# Side-chain substitutions in a minibinder against nitrate reductase

The target is a nitrate reductase from Pseudomonadota, possibly a single domain of it, with the sequence: MLKTTSRNAGKIEAVRQIKDWTRERFGLDDEVPVMVAEVACGLPGCPPIETIVTFWTAPETRHAFKAFKPATDVTVDDLPPSWMKNAIISDRDDLSCC

The starting design is a 94-residue minibinder with the sequence: NLEVRIKPGKDKDGNLALKFIIIDKKNGKKLLSIQINIRKLLSDGSYKSEGFPADKVEKKAEKLAEKIEKKGYISAKDFEKEMKKFVEEVKKLQ

In silico complex, binder last:
Amino acid sequence: MLKTTSRNAGKIEAVRQIKDWTRERFGLDDEVPVMVAEVACGLPGCPPIETIVTFWTAPETRHAFKAFKPATDVTVDDLPPSWMKNAIISDRDDLSCC
Amino acid sequence: NLEVRIKPGKDKDGNLALKFIIIDKKNGKKLLSIQINIRKLLSDGSYKSEGFPADKVEKKAEKLAEKIEKKGYISAKDFEKEMKKFVEEVKKLQ
């Protein structure tokens, strides 16, 4: 288990804020699932923590983007522009991080 | 202070997808990754799957990447402006 110096309250609030920013940016109502997760990465040349934002506008329509930083460091400028919502697709790289 | 890399790919239906990776040039660390489906980006019905000029579109995307790199910083608003210009160029290539 990779142990990092985490701020549980700060991380929970950051995740909530990123979800709020995502719903606001893309006009997502409360019934649209939005997931924000930190992913640990052990690959060389990659940051140890990445933040993935995923949301589903339909059961089989998944959108995702990735910020290569802890959730606490994510800002509104890390989010894609609103008009690109339908064009953003999930990434299916061979490796889950990076 | 930005480097922008573009990785071409395809969605499950064979449509061109472009993965944009934003890198902090000072330390070489990745900042953001987003993958864009070109068919869905041209949602106004202008997309023509037959004979789609993927190579030329990729070259235009590299020029877009160069513009982002030159700015050194890009807000969501500025990125939107450049992406809309890119969309118009793609329409002209068809």
């Amino acid at each position: 288990m990779l142990k990092t110096t985490s701020r549980n309250a700060g991380k929970i609030e950051a995740v909530r804020q990123i979800k709020d920013w995502t719903r606001e940016r893309f006009g997502l109502d409360d019934e649209v699932p939005v997931m924000v997760a930190e992913v640990a990465c052990g690959l060389p040349g990659c940051p140890p923590i990445e933040t993935i934002v995923t949301f589903w506008t339909a059961p089989e329509t998944r959108h995702a983007f990735k910020a290569f930083k802890p959730a606490t460091d994510v800002t509104v400028d890390d989010l894609p522009p609103s008009w690109m919502k339908n064009a953003i697709i999930s990434d299916r790289d061979d490796l889950s991080c990076c | 202070n930005l480097e922008v890399r573009i990785k071409p790919g395809k969605d499950k239906d064979g449509n061109l997808a472009l993965k944009f990776i934003i890198i902090d040039k000072k330390n070489g660390k990745k900042l953001l990754s987003i993958q864009i489906n070109i068919r869905k980006l041209l949602s106004d019905g202008s997309y023509k799957s037959e004979g789609f000029p993927a190579d030329k579109v990729e070259k235009k995307a590299e020029k877009l990447a160069e513009k982002i790199e030159k700015k050194g910083y890009i807000s969501a608003k500025d990125f939107e402006k450049e992406m809309k210009k890119f969309v118009e160029e793609v329409k002209k290539l068809q």

The site centres on a largely hydrophobic stretch of the target comprising P80, P81, W83, M84, A87, I88 and I89. The acidic D77 and D78 precede it in sequence, D91 and D94 follow it, and F65, K66 and F68 provide a further surface. The binder's third strand makes backbone hydrogen bonds with target K66, F68, A87 and I89, while its first and third helices gather around target W83.

Every structure and effect described here is predicted, and none rests on a measurement.

## 1. S33->Y and N37->I

With S33->Y and N37->I in the binder's third strand, predicted binding is much weaker. In the starting design, binder S33 and N37 form backbone hydrogen bonds with target K66 and A87 and rest against F68 and I89. The variant cannot be placed reliably on the target, so its contacts offer no explanation. The starting sequence remains the working design.

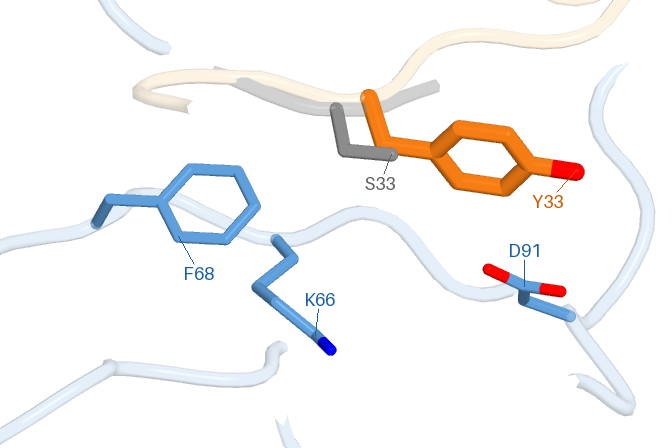
S33->Y is shown near target K66, F68 and D91, with the variant laid onto the earlier pose, the old side chain in gray, the new one in orange and target residues in blue. Only one of the repeated predictions is pictured each time, with dashes for its possible hydrogen bonds; the description keeps to bonds found in a majority of the models.

## 2. A17->F and L41->F

The substitutions A17->F and L41->F are expected to reduce affinity sharply. Binder A17, in the second strand, only grazes target I89, whereas L41, in the first helix, sits against target W83 and A87. No dependable binding mode emerges for the variant. The added rings may be too bulky for these positions.

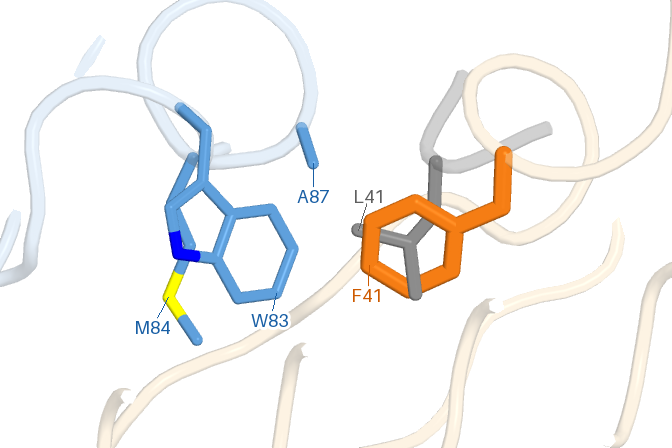
L41->F is shown with target W83, M84 and A87.

## 3. K19->R, I36->F, K40->W and Y73->H

Combining K19->R, I36->F, K40->W and Y73->H gives a poorer predicted binder. Each original residue has a role: K19 forms a salt bridge with target D91, I36 contacts M84 and I88, K40 lies against N86 and A87, and Y73 hydrogen-bonds to D77. The variant's placement is uncertain, leaving it unclear which role is disturbed.

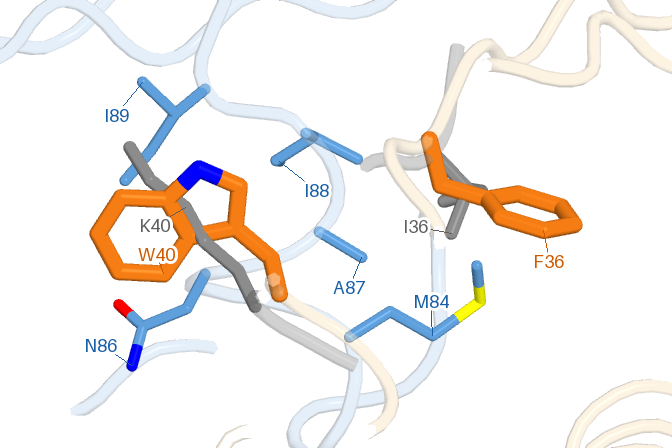
K40->W and I36->F are shown with target M84, N86, A87, I88 and I89.

## 4. L31->F, I34->F, Q35->K and A76->V

After L31->F, I34->F, Q35->K and A76->V, computed binding is essentially unchanged. Binder positions 31 and 35 keep their backbone hydrogen bonds, which need no particular side chain. Binder F34 exchanges target I88 for M84, and V76 settles against target D77 and P81. Meanwhile binder L32 loses target A67, and I36 trades M84 for A87. Gains and losses may cancel, and the substitutions are not retained.

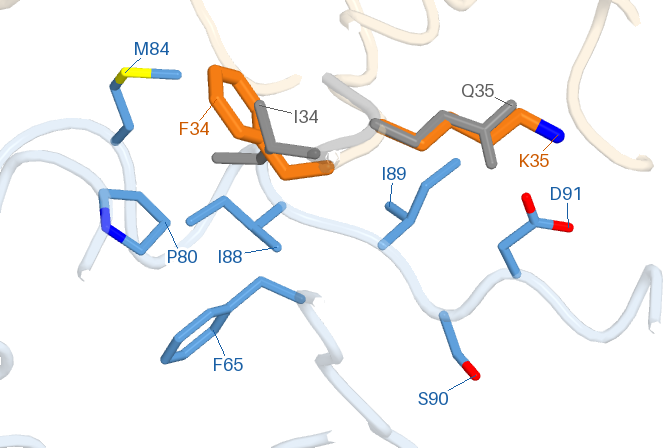
Q35->K and I34->F are shown with target F65, P80, M84 and I88 through D91.

## 5. L32->M and Q35->F

Predicted binding is stronger with L32->M and Q35->F, both in the third strand. Binder F35 preserves the backbone hydrogen bond and packing with target I89 and also reaches D91. Binder M32 makes only glancing contacts where leucine rested on target A67, and binder E80 loses its hydrogen bond to target W83. The broad ring at position 35 is a plausible contributor, although it is not tested alone. This variant becomes the working design.

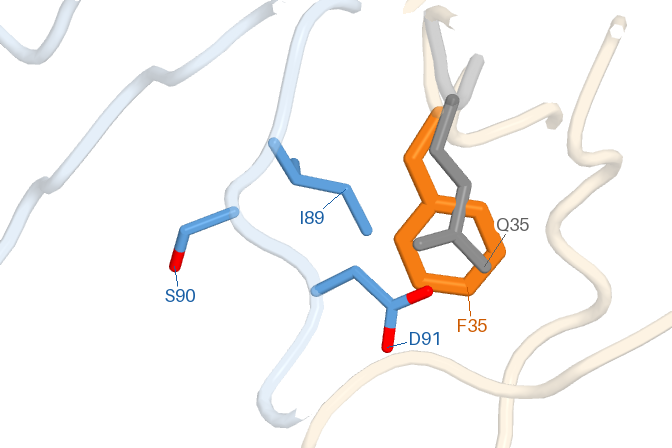
Q35->F is shown with target I89, S90 and D91.

## 6. K40->R and A76->L

When K40->R and A76->L are introduced into the binder's helices, computed binding goes down. R40 adds target I89 to its contacts with N86 and A87, and L76 adds target P80 to P81. Binder K19 also gains a salt bridge with target D94, and E80 recovers its hydrogen bond to W83. These gains do not explain the result, and the variant is set aside.

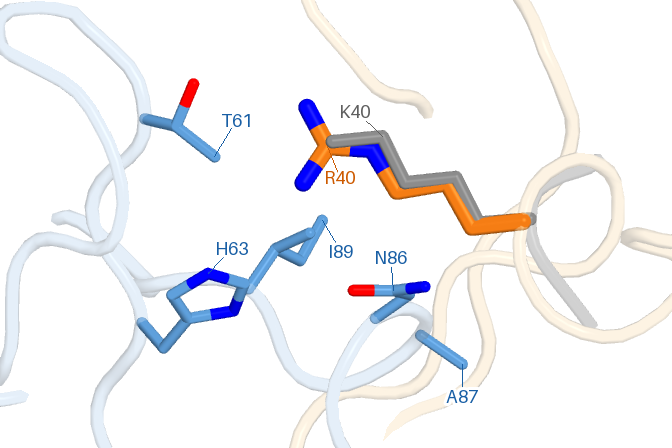
K40->R is shown with target T61, H63, N86, A87 and I89.

## 7. L31->F and E80->Q

The pair L31->F and E80->Q makes the modelled interface deteriorate markedly. Binder F31 lies against target P47 and F68 but lacks leucine's backbone hydrogen bond to F68. In the third helix, Q80 keeps target P81 and loses W83. Either looser strand pairing or reduced cover of the tryptophan could contribute, though F31 kept that backbone bond in variant 4.

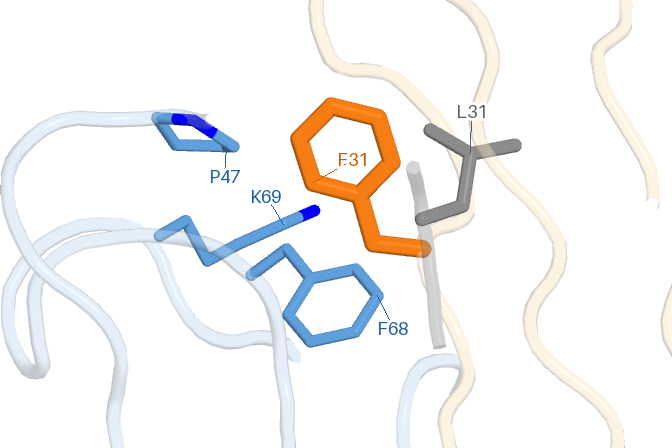
L31->F is shown with target P47, F68 and K69.

## 8. I36->F and F79->I

Together, I36->F and F79->I are expected to reduce affinity. Binder F36 still meets target M84 but exchanges I88 for A87. In the third helix, the smaller I79 has no persistent contact where phenylalanine covered target P81 and M84. Although binder L41 now reaches M84, moving the ring from helix to strand appears to fit this hydrophobic patch less well.

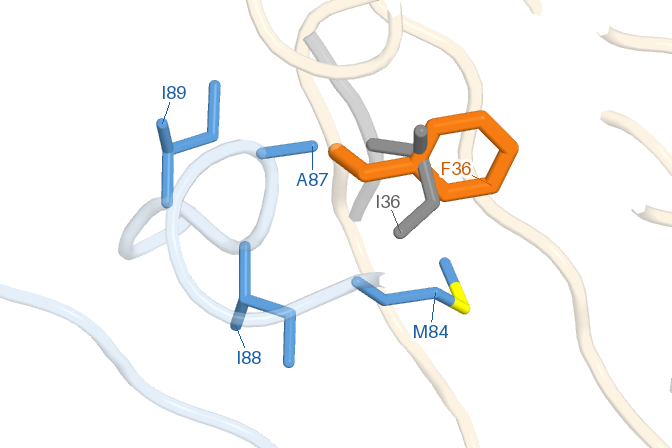
I36->F is shown with target M84, A87, I88 and I89.

## 9. G9->R, F35->Y, N37->Q and E80->Y

The variant carrying G9->R, F35->Y, N37->Q and E80->Y is a better predicted binder. Binder Y35 adds target S90 to I89 and D91, Q37 preserves the asparagine's contacts, and R9, in the first strand, brushes target D93. Binder Y80 leaves target W83 and covers P80, P81 and M84, a reasonable match because aromatic rings stack well on prolines.

Elsewhere, binder K19 gains a salt bridge with target D94 and K30 reaches C98, while binder L31 and S33 lose their backbone bonds to target F68 and K66. No single substitution can be credited, and all four pass into the working design.

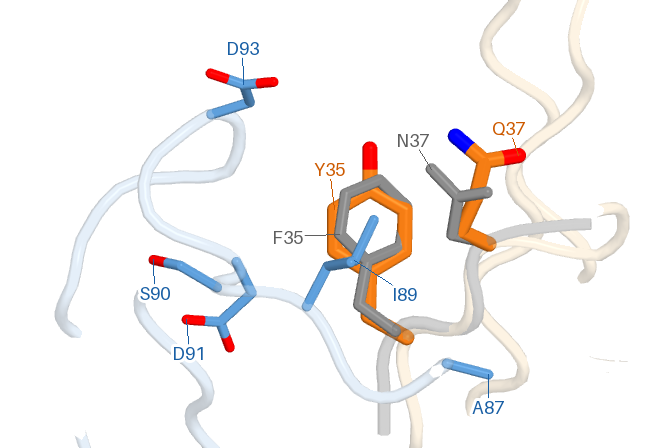
F35->Y and N37->Q are shown with target A87, I89, S90, D91 and D93.

## 10. A17->F and A76->L

With A17->F and A76->L, computed binding goes down steeply. Binder F17 makes fuller contact with target I89 than alanine did, but L76 only skims target D77. Binder Y35 loses target S90, and binder V87 loses W83. The extra bulk may displace other parts of the interface, and neither substitution is kept.

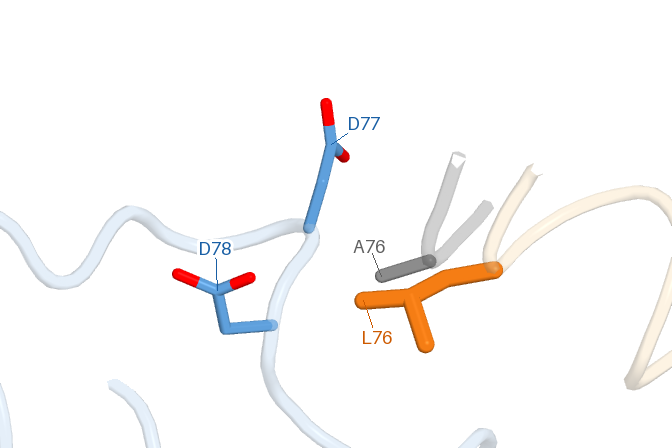
A76->L is shown with target D77 and D78.

## 11. K30->P and I34->F

Introducing K30->P and I34->F into the third strand weakens predicted binding. Binder P30 retains target C98 but exchanges F68 for G45 and C46. F34 has no lasting contact where isoleucine met target P80 and I88. A salt bridge forms between binder K77 and target D77, while that between binder K19 and target D94 disappears. Proline lacks a backbone amide hydrogen and may distort the strand, compounding the lost packing.

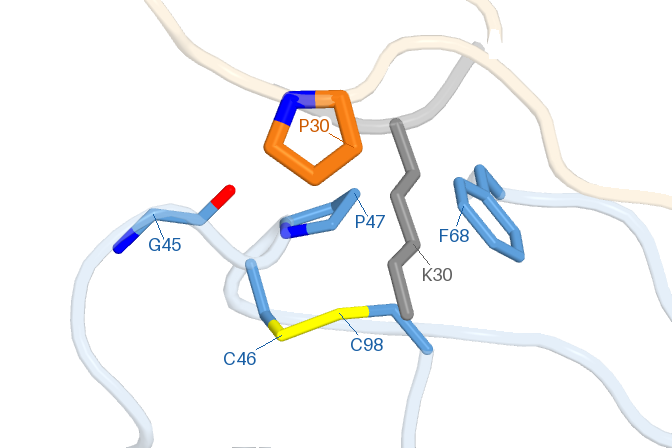
K30->P is shown with target G45, C46, P47, F68 and C98.

## 12. I34->F and A76->L

Pairing I34->F with A76->L yields a much poorer predicted binder. Binder F34 contacts target M84 instead of P80 and I88, and L76 again only grazes target D77. Binder S33 regains its backbone bond with target K66, but Y80 loses target P80. The larger side chains may unsettle packing around that proline, although F34 was tolerated in the different setting of variant 4.

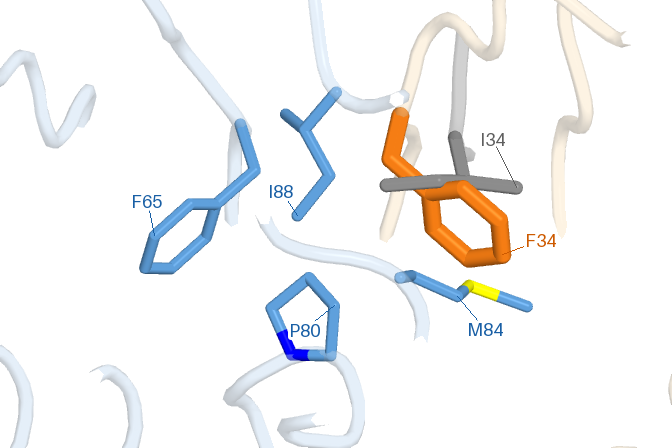
I34->F is shown with target F65, P80, M84 and I88.

## 13. Y35->R and Q37->D

The substitutions Y35->R and Q37->D are expected to enhance affinity. Binder R35 keeps the backbone bond to target I89 and the packing on I89 and S90, and replaces contact with D91 by a salt bridge with D94. Arginine plausibly suits this segment because it offers both a long stem for packing and a positive tip. Binder D37 maintains the backbone bond to target A87 and the contact with I89.

Binder K19 gives up its salt bridge with target D91, while K29 and K30 gain target G45 and C46, respectively. Both substitutions enter the working design, with their separate contributions unresolved.

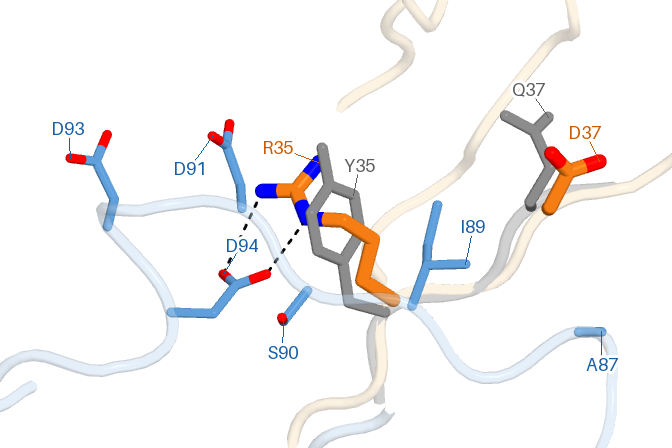
Y35->R and Q37->D are shown with target A87, I89, S90, D91, D93 and D94.

## 14. K30->L and K77->E

Under K30->L and K77->E, the modelled interface deteriorates severely. Binder L30 still touches target F68 and C98 but loses C46 and the lysine's hydrogen bond to the C98 backbone. E77, in the third helix, brings a negative charge close to target D77, which is probably repulsive. The working design's salt bridge from binder R9 to target D91 also disappears, as does the backbone bond from R35 to target I89.

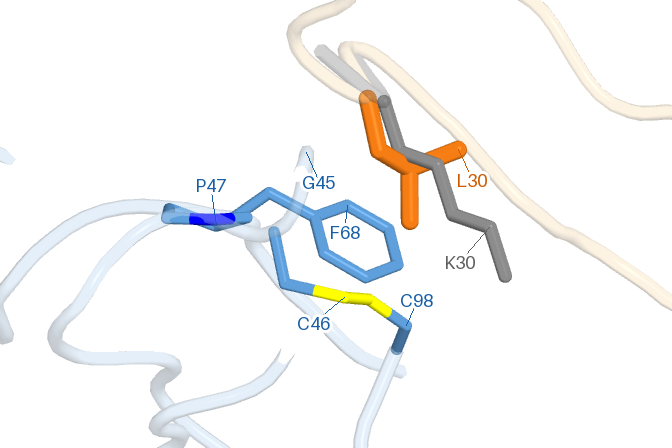
K30->L is shown with target G45, C46, P47, F68 and C98.

## 15. I34->L and D37->H

I34->L and D37->H leave predicted binding far weaker. Binder L34 contacts target M84 in place of I88. H37 keeps the backbone bond to target A87 but hydrogen-bonds to the I89 backbone instead of packing against that residue. Despite some new contacts from the helices, binder R9 and K19 lose their salt bridges with target D91 and D94. Altered side-chain shape along the strand may shift its fit.

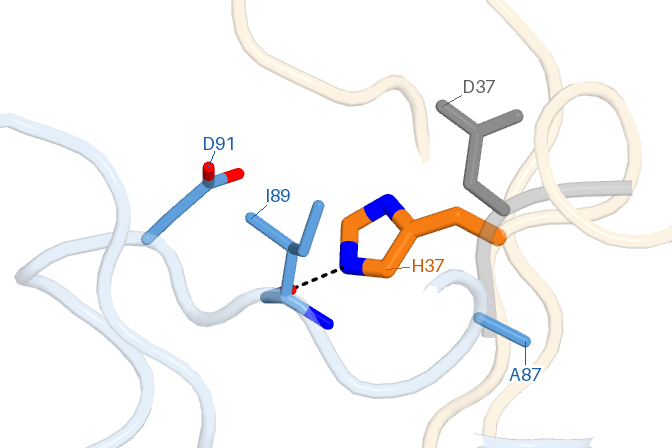
D37->H is shown with target A87, I89 and D91.

## 16. K30->R, I34->M, Y80->F and K84->R

The set K30->R, I34->M, Y80->F and K84->R lowers computed binding. In the third helix, binder F80 keeps the tyrosine's contacts and adds target L79, and R84 stays on target W83. In the strand, R30 loses target C46 and M34 moves from target I88 to M84. The salt bridges of binder R9 and K19 are again absent. These losses may outweigh new hydrogen bonds from binder K40 and S43 to target I89 and N86.

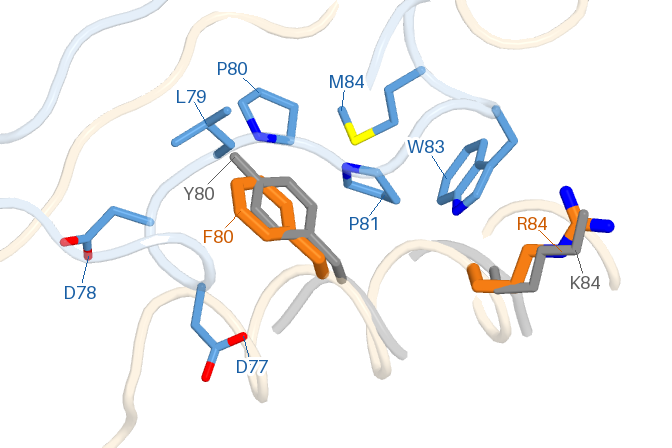
Y80->F and K84->R are shown with target D77 through P81, W83 and M84.

## 17. K19->I, I36->L, D37->R and Y80->D

With K19->I, I36->L, D37->R and Y80->D, the variant is a far poorer predicted binder. In the working design, these positions respectively supply a salt bridge to target D94, packing on M84, a backbone bond to A87, and cover for P80, P81 and M84. The variant has no trustworthy bound arrangement. Removing the lysine's charge and putting a carboxylate by a hydrophobic patch are possible causes.

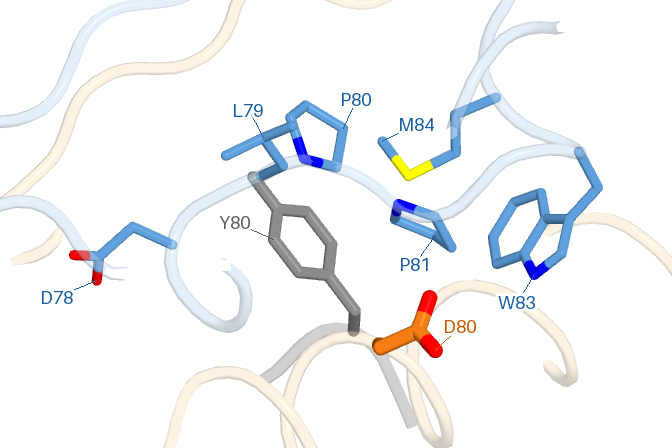
Y80->D is shown with target D78 through P81, W83 and M84.

## The final design and what the target favors

Variant 13 is the best design overall, with predicted binding far stronger than at the start. It carries G9->R, L32->M, Q35->R, N37->D and E80->Y, giving the sequence: NLEVRIKPRKDKDGNLALKFIIIDKKNGKKLMSIRIDIRKLLSDGSYKSEGFPADKVEKKAEKLAEKIEKKGYISAKDFYKEMKKFVEEVKKLQ

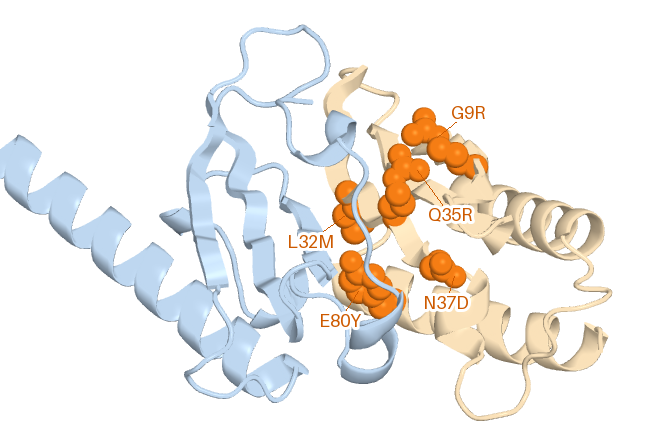
The whole final complex is shown with the target in pale blue, the binder in pale orange and the side chains that differ from the start as orange spheres.

Because every variant combines substitutions, preferences at single positions are inferences. The predictions favor a binder strand whose positions 35 and 37 pair with the backbone of target I89 and A87. Position 35 does well with an aromatic ring, and best with arginine alongside aspartate at 37, where asparagine and glutamine also fit. Positive side chains at binder positions 9, 19 and 35 complement target D91 and D94, and lysine at 30 engages target G45, C46, F68 and C98.

For the hydrophobic centre, the predictions favor isoleucines at binder positions 34 and 36 against target I88 and M84, and tyrosine at 80 over target P80 and P81. Binder L41, M83, V87 and K84 supply the aliphatic surface around target W83.

They disfavor combinations that place phenylalanine at binder positions 17 or 36 or leucine at 76, replace K30, or bring negative charge near target D77. Replacing binder I34 is at best neutral in the combinations tried. Added contacts alone do not ensure stronger predicted binding, particularly when existing packing or salt bridges are given up for them.